A methionine sits on a helical face of the target, an HD domain-containing protein from a Thermoplasmata archaeon, in a site that mixes nonpolar side chains, glycines and acidic residues. The binder designed against it is an 88-residue minibinder that approaches with its first and third helices. All structures and binding changes here are predictions for each variant, computed rather than measured.

Target sequence: MDPVEDDPRTSLCREVATSNGPMKPSHDLDHVRRVVALARHIARVEGADEVLVACAAYLHDMERGREDAGGEDHAVAGARMARDVLGGSDLFGDREVELVAGAIASHRYRSGPPPSTLEAQCLHDADKLDALGAVGVGRAYMMAGEHGQRLHNRVGGNETARHVGDIDHSRYSPVEEYTVKLRHLPDRMTTEEGRRIARRRAEFMASFFEELEAEVGGSR

Starting binder: MMTPAERAEARRIGERIYAQAFFAARERRRRSGSSSDDDDDEELREMIRILESYYRKLREYLYNNPDEEIAKEALKYVERYLRILRRR

Predicted structure:
């Protein structure tokens, strides 16, 4: 028996997430479920409200695909959608709605105010963790396929695909994504448990990309 | 009477209907290309119209299937959602 999954609040958020339309393979319902599992685990260890963290995790990616049309940041749009969908039920008090929406609004934190609640920190860390480790490697290559990227490119001598902030996907690869972005994500974790998991996943990624270099070069 | 598992199933059916109505209303607004504050009110009204359609369909189903306890319970959830939304 799982009292968090059986909670009516979690049940509503799960049904909303599963009723959201088709998603890209790199950000599908499987991603959402992994983030729910990670965020709940971190919440248990850190002492956060596990039900509200699960709710936020179920709802966190609802607006992602729609952002691609040059619109509003999907985290901000997702927070507004969460307020609207939760407001149609009598399961959440006003404080709980704002806690869930606030966690969603700040889950993509890169600059500006960091996540202000422990629940928001749990969601933030869980979402970033899904970009690391074996899962992270798999997702990076799924995204590479989605964008027409390369398996490998040489990084470090580079007038490269990431020049001046623009990405030329035809020249970019998960090797460059790892080198310039993903290997630094452990430093951005906001919880101790998030950092512990991130270090473990980062060890695997480093090992993977070392092996990839050797294979590309023909020495293994 | 209904078991806890049957009550949970009825709740999930109501939740699914609510979520489907929510996204259907939003999709209709997106296709129209309108995004003003008046359009937010119209989105809410569209959601209510869609839920009212589900409510009527469940009522018709129950008229022909009066012993369907899970459907009776699901209808109560749809009624509750409509009551809440109409106050907004």
């Amino acid at each position: 028996m799982d009292p968090v999954e059986d909670d009516p609040r979690t049940s509503l958020c799960r049904e909303v997430a599963t009723s959201n339309g088709p998603m890209k393979p790199s950000h599908d319902l499987d991603h959402v479920r992994r983030v729910v599992a990670l965020a709940r685990h971190i919440a248990r260890v850190e002492g956060a409200d596990e039900v509200l963290v699960a709710c936020a995790a179920y709802l966190h990616d609802m607006e992602r695909g729609r952002e691609d049309a040059g619109g509003e940041d999907h985290a901000v749009a997702g927070a507004r959608m969460a307020r609207d969908v939760l407001g149609g039920s009598d399961l959440f008090g006003d404080r709980e709605v704002e806690l869930v929406a606030g966690a969603i609004a700040s889950h993509r934190y890169r600059s500006g105010p960091p996540p202000s609640t422990l629940e928001a920190q749990c969601l933030h860390d869980a979402d970033k963790l899904d970009a690391l480790g074996a899962v992270g490697v798999g997702r990076a290559y799924m995204m590479a396929g989605e964008h027409g990227q390369r398996l490998h490119n040489r990084v470090g001598g580079n007038e490269t695909a990431r020049h001046v902030g623009d990405i030329d996907h035809s020249r970019y690869s998960p090797v460059e994504e790892y080198t310039v972005k993903l290997r630094h994500l452990p430093d951005r974790m906001t919880t101790e448990e998030g950092r512990r998991i991130a270090r473990r996943r980062a060890e695997f990624m480093a090992s993977f990309f070392e092996e990839l270099e050797a294979e590309v070069g023909g020495s293994r | 009477m209904m078991t806890p598992a049957e009550r949970a199933e009825a709740r999930r059916i109501g939740e699914r209907i609510y979520a489907q109505a929510f996204f259907a209303a939003r999709e209709r607004r997106r296709r129209s290309g309108s995004s003003s504050d008046d359009d937010d009110d119209e989105e809410l009204r569209e959601m209510i119209r869609i839920l009212e359609s589900y409510y009527r369909k469940l009522r018709e189903y129950l008229y022909n299937n009066p012993d369907e306890e899970i459907a009776k319970e699901a209808l109560k959830y749809v009624e509750r959602y409509l009551r809440i939304l109409r106050r907004r």

That methionine is the target's Met81. Each mutant is made from the best design so far, called the parent, and compared with it.

## Mutant 1: R16Y+F23M

Q: On the binder's first helix, Arg16 forms a salt bridge with target Glu15, and Phe23 rests against target Val16, Ser19, Asn20 and Met81. Does R16Y+F23M impair binding?

A: Yes, predicted binding is severely impaired, and the parent stays. The mutant has no reliable placement on the target. Losing the charge pair, the phenyl ring or both could be responsible.

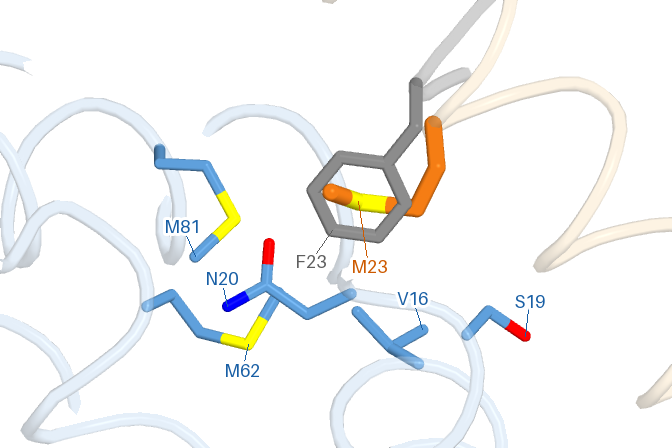
F23M beside target Val16, Ser19, Asn20, Met62 and Met81, with the old side chain gray, the new one orange and target residues blue. Only one of the repeated predictions is pictured each time, with dashes for its possible hydrogen bonds; some don't hold up in repeat predictions, and the text doesn't count them.

## Mutant 2: Y81L+R88Y

Q: Tyr81, on the binder's third helix, leans on target Ser89, while the binder's terminal Arg88 grazes target Asp84, Gly87 and Gly88. Would Y81L+R88Y bind better or worse than the parent?

A: Far worse, by prediction, so it is dropped. No convincing complex forms. Leucine may lack the tyrosine's reach, though the two mutations cannot be separated here.

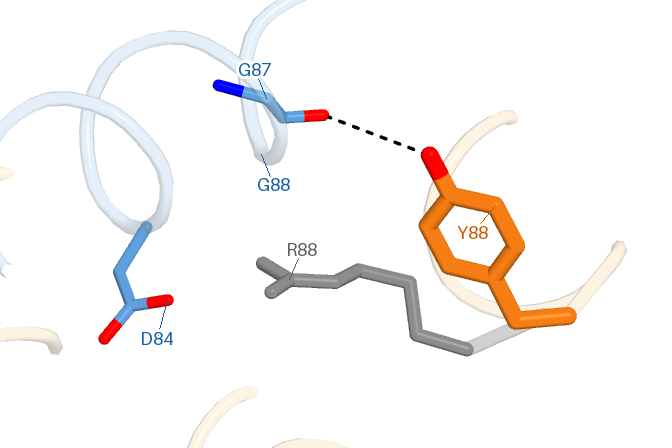
R88Y near target Asp84, Gly87 and Gly88.

## Mutant 3: R30L+R88D

Q: Binder Arg30, on the first helix, pairs with target Glu63 but also lies against the like-charged target Arg66. Binder Arg88 skims the surface near target Asp84. Does R30L+R88D make this a weaker binder?

A: Yes, it is predicted to be much weaker, with no dependable pose, and the parent stands. Removing a salt bridge and placing an acid near target Asp84 could both hurt.

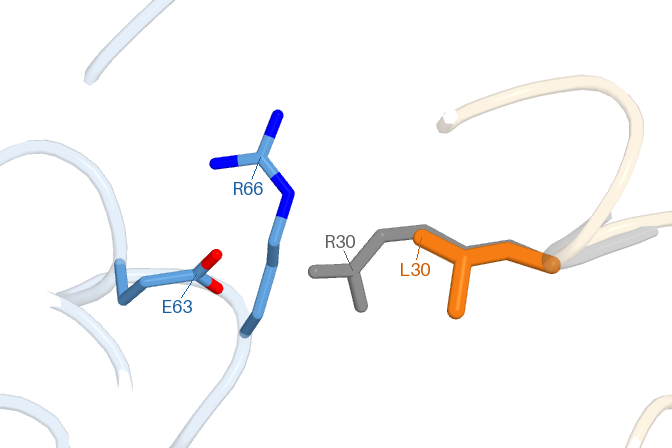
R30L overlaid on the parent's pose, beside target Glu63 and Arg66.

## Mutant 4: R11E+R88H

Q: Arg11, early in the binder's first helix, brushes target Asp6, Pro8 and Ser11, and binder Arg88 is similarly peripheral. Does R11E+R88H impair binding?

A: Yes, modelled binding falls sharply, and both mutations are discarded. The binder's position becomes uncertain. Such light contacts hardly explain this, although giving up positive charge near the target's acids may contribute.

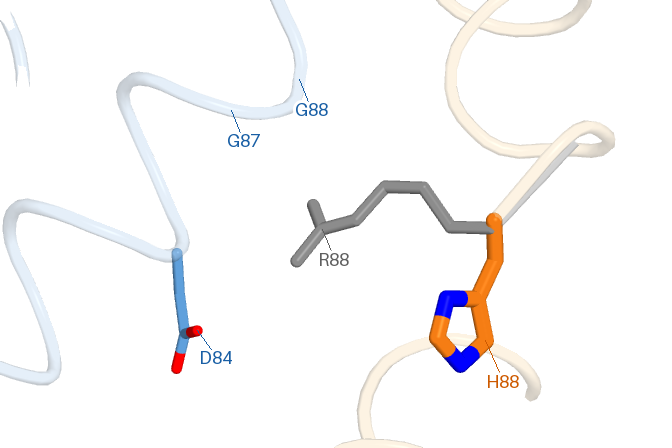
R88H near target Asp84, Gly87 and Gly88.

## Mutant 5: I84T

Q: Ile84, on the binder's third helix, sits against target Gly88, Ser89 and Asp90, where a helix runs into a loop. Would I84T bind better or worse than the parent?

A: Better, by prediction, and it becomes the parent. Threonine still touches target Gly88 and Ser89 but lets go of Asp90. Binder Leu85 now reaches target Gly88, and binder Phe23 reaches target Met62. Replacing isoleucine may let the surrounding side chains settle more closely.

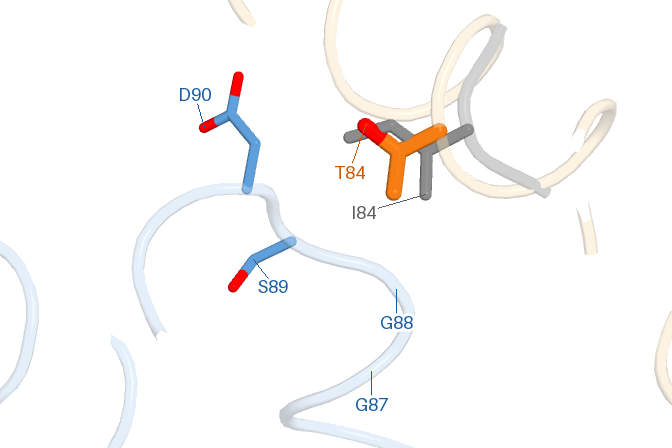
I84T against target Gly87, Gly88, Ser89 and Asp90.

## Mutant 6: A8N+E15A

Q: On the binder's first helix, Ala8 has no lasting contact. Binder Glu15 hydrogen-bonds to target Ser11 and the backbone of target Leu12, but also presses against the target's own Glu15. Does A8N+E15A make this a weaker binder?

A: No, it is predicted to be stronger, and both mutations carry forward. The new Ala15 nestles against target Leu12 and Glu15, while the new Asn8 only grazes target Asp6. Binder Arg80 gains contact with target Asp90, although binder Tyr18 and Phe23 lose some packing. Relief of repulsion between the glutamates plausibly outweighs the lost hydrogen bonds, but neither mutation is tested alone.

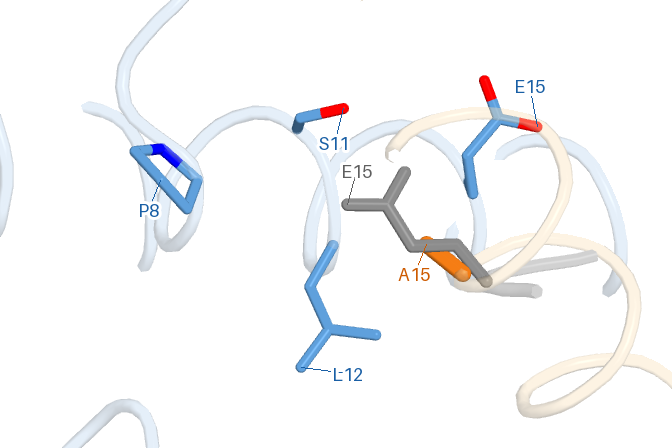
E15A among target Pro8, Ser11, Leu12 and Glu15.

## Mutant 7: T84L+R87L

Q: Binder Thr84 now touches target Ser89, and Arg87, further along the same binder helix, has no regular partner. Does T84L+R87L impair binding?

A: Yes, predicted binding suffers badly, and the parent stays. No clear pose emerges. Leucine may fit this spot poorly, or losing the arginine's charge may matter; the contacts do not settle it.

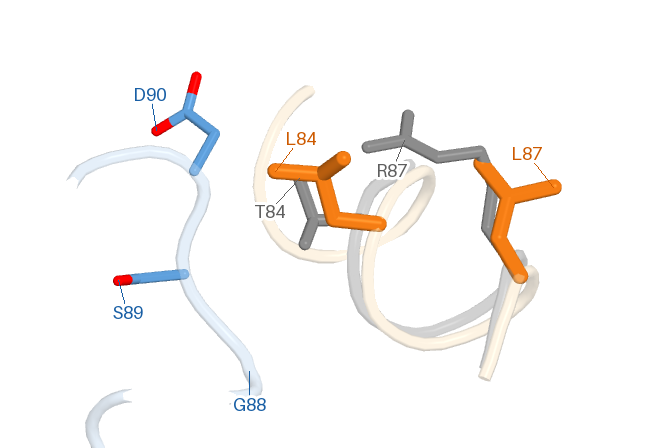
T84L and R87L with target Gly88, Ser89 and Asp90.

## Mutant 8: D40E

Q: Asp40 lies on the binder's second helix, without consistent target contact. Would D40E bind better or worse than the parent?

A: Neither; predicted binding is about the same, so the parent is kept. Glutamate finds no steady partner either, though binder Tyr18 regains packing against target Val85. Lengthening an acid that sits clear of the target probably changes little.

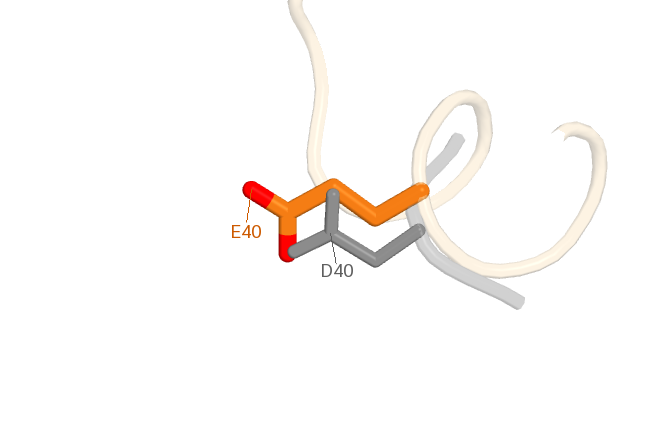
D40E, with no target residue close enough to be drawn.

## Mutant 9: F22K+D40E

Q: Phe22, on the binder's first helix, covers target Met81, Asp84 and Val85, while binder Asp40 stands apart. Does F22K+D40E make this a weaker binder?

A: Yes, far weaker in the prediction, with no trustworthy pose, and it is set aside. Since D40E alone is neutral, F22K is the likely cause. Lysine brings a charge, costly to bury, to the nonpolar methionine and valine.

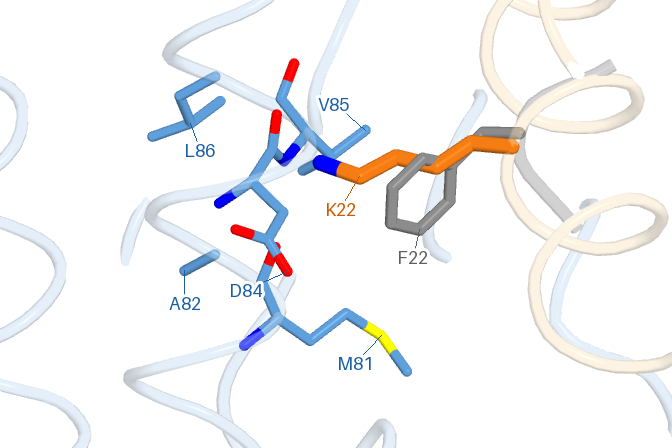
F22K overlaid on the parent's pose, near target Met81, Asp84 and Val85.

## Mutant 10: Y18M+F23V

Q: Tyr18, on the binder's first helix, touches target Leu12 and Gly88 and hydrogen-bonds to the backbone of target Val85. Binder Phe23 spans target Val16, Ser19, Asn20 and Met81. Does Y18M+F23V impair binding?

A: Yes, computed binding is greatly impaired, and the parent remains. The binder has no well-defined placement. Two aromatic rings disappear at once, and either loss could leave a gap.

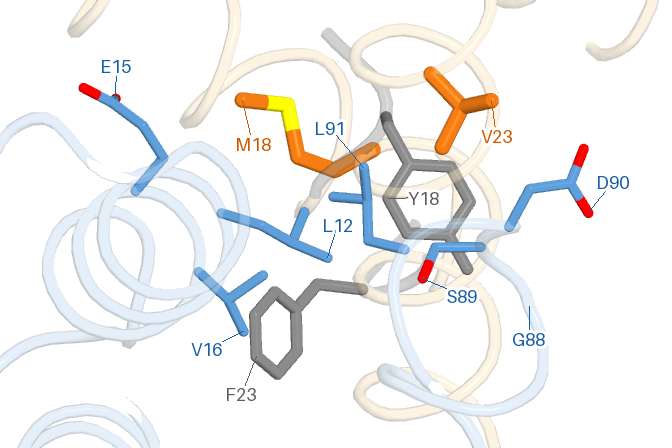
Y18M and F23V, with target residues including Leu12, Val16 and Gly88.

## Mutant 11: F22V

Q: F22V replaces the binder ring that covers target Met81, Asp84 and Val85 with a smaller nonpolar side chain. Would it bind better or worse than the parent?

A: Much worse, by prediction, with no reliable pose, so the phenylalanine stays. Being nonpolar is apparently not enough: valine is probably too short to cover this patch, and its branched shape is also less suited to a helix.

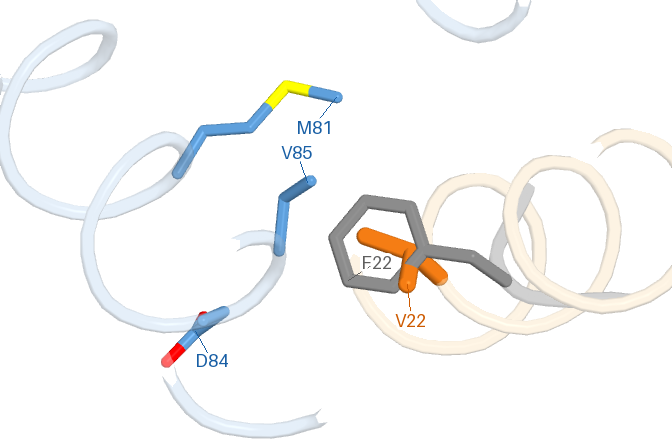
F22V facing target Met81, Asp84 and Val85.

## Mutant 12: R88M

Q: In the current parent, binder Arg88 rests on target Gly87. Does R88M make this a weaker binder?

A: No, predicted binding is essentially unchanged, and the parent is retained. Methionine lies against target Gly88 instead, and binder Arg30 loses its packing with target Arg66. The terminal side chain's charge seems dispensable in this parent.

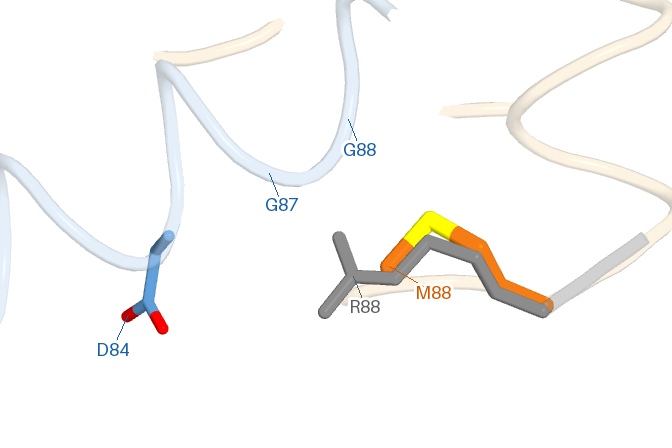
R88M near target Asp84, Gly87 and Gly88.

## Mutant 13: Y18G+R88M

Q: Binder Tyr18 engages target Leu12, Val85 and Gly88, and binder Arg88 meets target Gly87. Does Y18G+R88M impair binding?

A: Yes, modelled binding drops steeply, leaving no credible pose, and the mutant is rejected. R88M is harmless alone, which points to Y18G. Glycine removes the whole side chain, and its flexibility may also loosen the first helix.

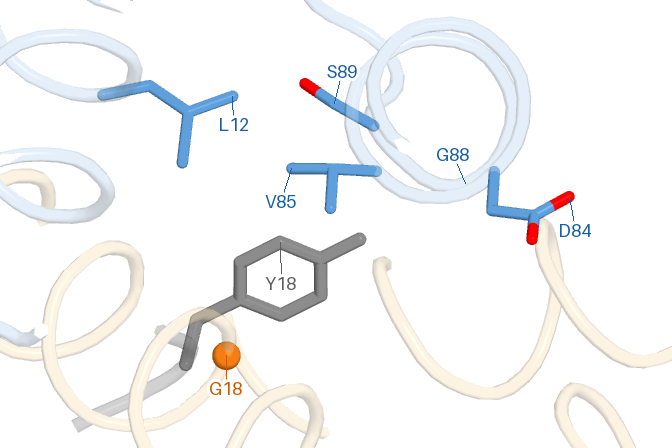
Y18G near target Leu12, Val85 and Gly88.

## Mutant 14: Y18W+L85F

Q: Binder Tyr18 and Leu85 both touch target Gly88, from the first and third helices respectively. Would Y18W+L85F bind better or worse than the parent?

A: Far worse, the prediction says, and the parent holds. The complex has no settled arrangement. Two enlarged side chains may crowd the same spot, though either alone could be responsible.

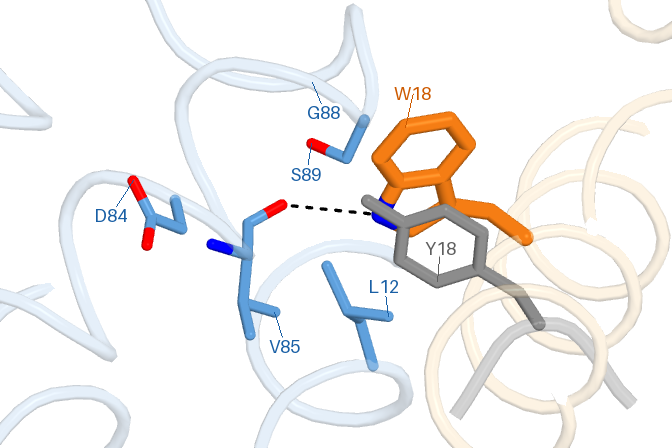
Y18W near target Leu12, Val85 and Gly88.

## Mutant 15: R16Y

Q: Binder Arg16 lies along target Glu15 and forms a salt bridge with it. Does R16Y alone make this a weaker binder?

A: Yes, it is expected to be much weaker, so arginine stays. Tyrosine only skims target Glu15 and Ser19. Binder Tyr18 and Gln20 gain hydrogen bonds, but binder Arg80, Thr84 and Arg88 lose contacts with the target stretch from Gly87 to Asp90. The salt bridge probably helps hold the whole binder in register.

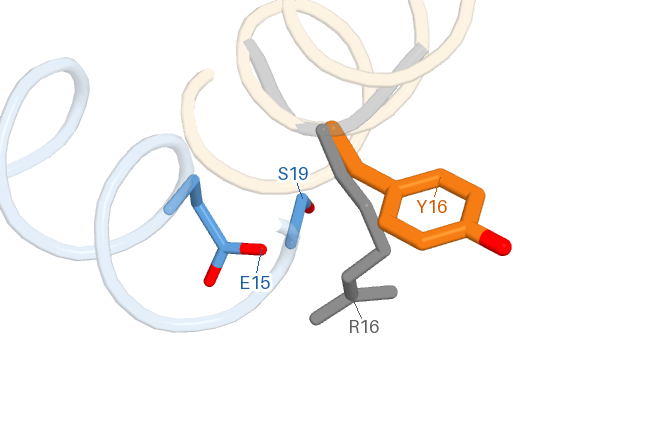
R16Y beside target Glu15 and Ser19.

## Mutant 16: F23N+R88E

Q: Binder Phe23 lies across target Val16, Ser19, Asn20 and Met81, and binder Arg88 touches target Gly87. Does F23N+R88E impair binding?

A: Yes, predicted binding is heavily impaired, with no secure pose, and neither mutation is kept. Small, polar asparagine is probably a poor substitute for the ring, although a new acid near target Asp84 could also hurt.

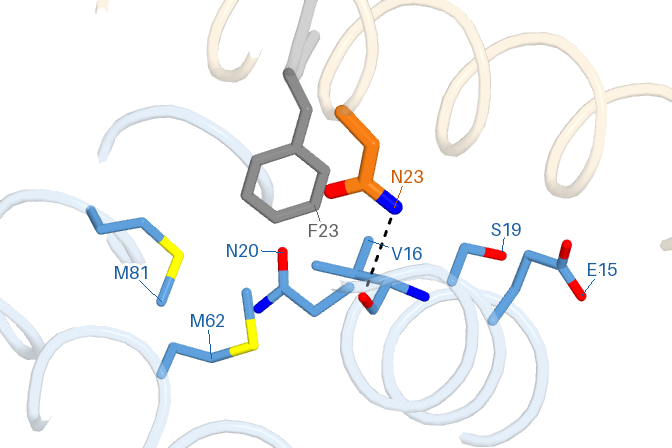
F23N near target Val16, Ser19, Asn20, Met62 and Met81.

## Mutant 17: Y18T+T84W

Q: Binder Tyr18 contacts target Leu12, Gly88 and the backbone of Val85, while binder Thr84 touches target Ser89. Would Y18T+T84W bind better or worse than the parent?

A: Better, by prediction, and it becomes the parent. The pose shifts. The new Trp84 hydrogen-bonds to target Asp84 and lies over target Gly87 and Gly88, while the new Thr18 has no persistent contact. Binder Arg11 leaves target Pro8 for a salt bridge with target Asp90, and binder Asn8 takes over at the proline. Binder Ala15 loses touch with target Glu15, as does binder Phe23 with target Val16.

Glycines leave backbone open to a flat ring, and shrinking binder position 18 may make room for this arrangement. That could explain why the tyrosine can go here, but neither mutation can be credited alone.

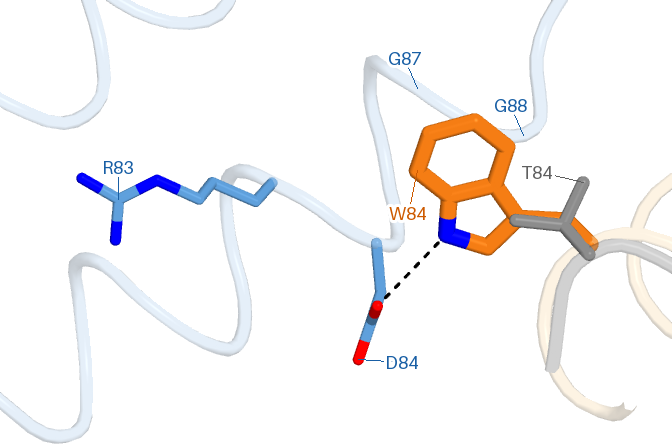
T84W with the two binders overlaid, beside target Arg83, Asp84, Gly87 and Gly88.

## Mutant 18: R16Q+R29V

Q: Binder Arg16 still pairs with target Glu15 and now also touches target Ser19. Arg29, on the same binder helix, has no stable contact. Does R16Q+R29V make this a weaker binder?

A: Yes, far weaker in the prediction, and the parent stays. Glutamine touches target Glu15 and hydrogen-bonds to it, but cannot form a salt bridge. Binder Asp40 also moves clear of the like-charged target Glu72. Together with R16Y, this suggests that binder position 16 needs its charge, though R29V may share the blame.

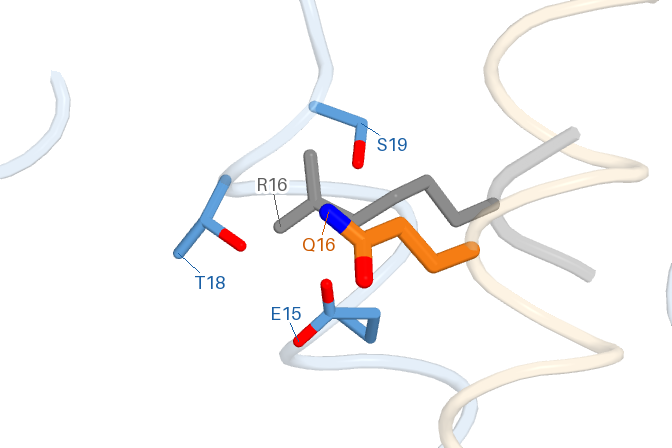
R16Q beside target Glu15, Thr18 and Ser19.

## What this target wants

The best design is mutant 17, which carries A8N+E15A+Y18T+I84W relative to the start. It is predicted to bind far better than the starting binder, with a confidently modelled interface.

Final binder: MMTPAERNEARRIGARITAQAFFAARERRRRSGSSSDDDDDEELREMIRILESYYRKLREYLYNNPDEEIAKEALKYVERYLRWLRRR

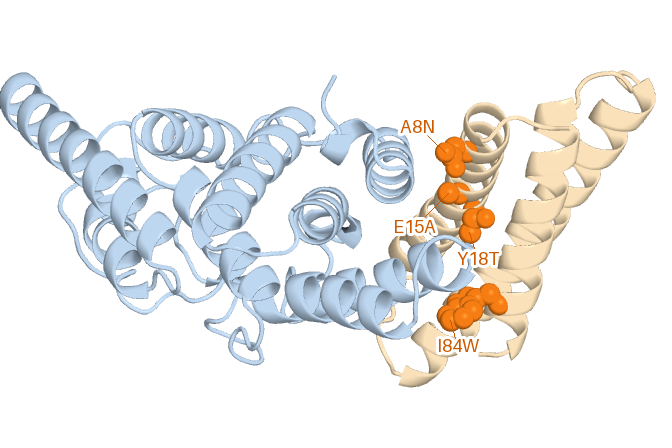
The final complex, with the target pale blue, the binder pale orange and side chains that differ from the start as orange spheres.

On the binder's first helix, the predictions favor a large nonpolar ring at position 22 against target Met81 and an arginine at position 16 against target Glu15. Single mutations support both. Binder Phe23 also covers the methionine, and every mutant replacing it fares badly, though always alongside another mutation. A small neutral residue at binder position 15, introduced together with Asn8, appears to suit target Leu12.

On the third helix, the predictions favor tryptophan at binder position 84 over the target's glycines, combined with threonine at position 18 on the first. Binder Tyr77, Arg80 and Tyr81 add hydrogen bonds along the target stretch from Val85 to Asp90. Around the edges, binder Arg11, Arg26 and Arg88 pair with target Asp90, Glu63 and Asp84 respectively, and binder Glu43 pairs with target Arg66.

The predictions argue against shrinking the central phenylalanines or making them polar, neutralizing binder Arg16, putting glycine at binder position 18, or enlarging positions 18 and 85 together. Swapping arginines for acids near the target's own acids also looks risky, although that evidence comes only from paired mutations.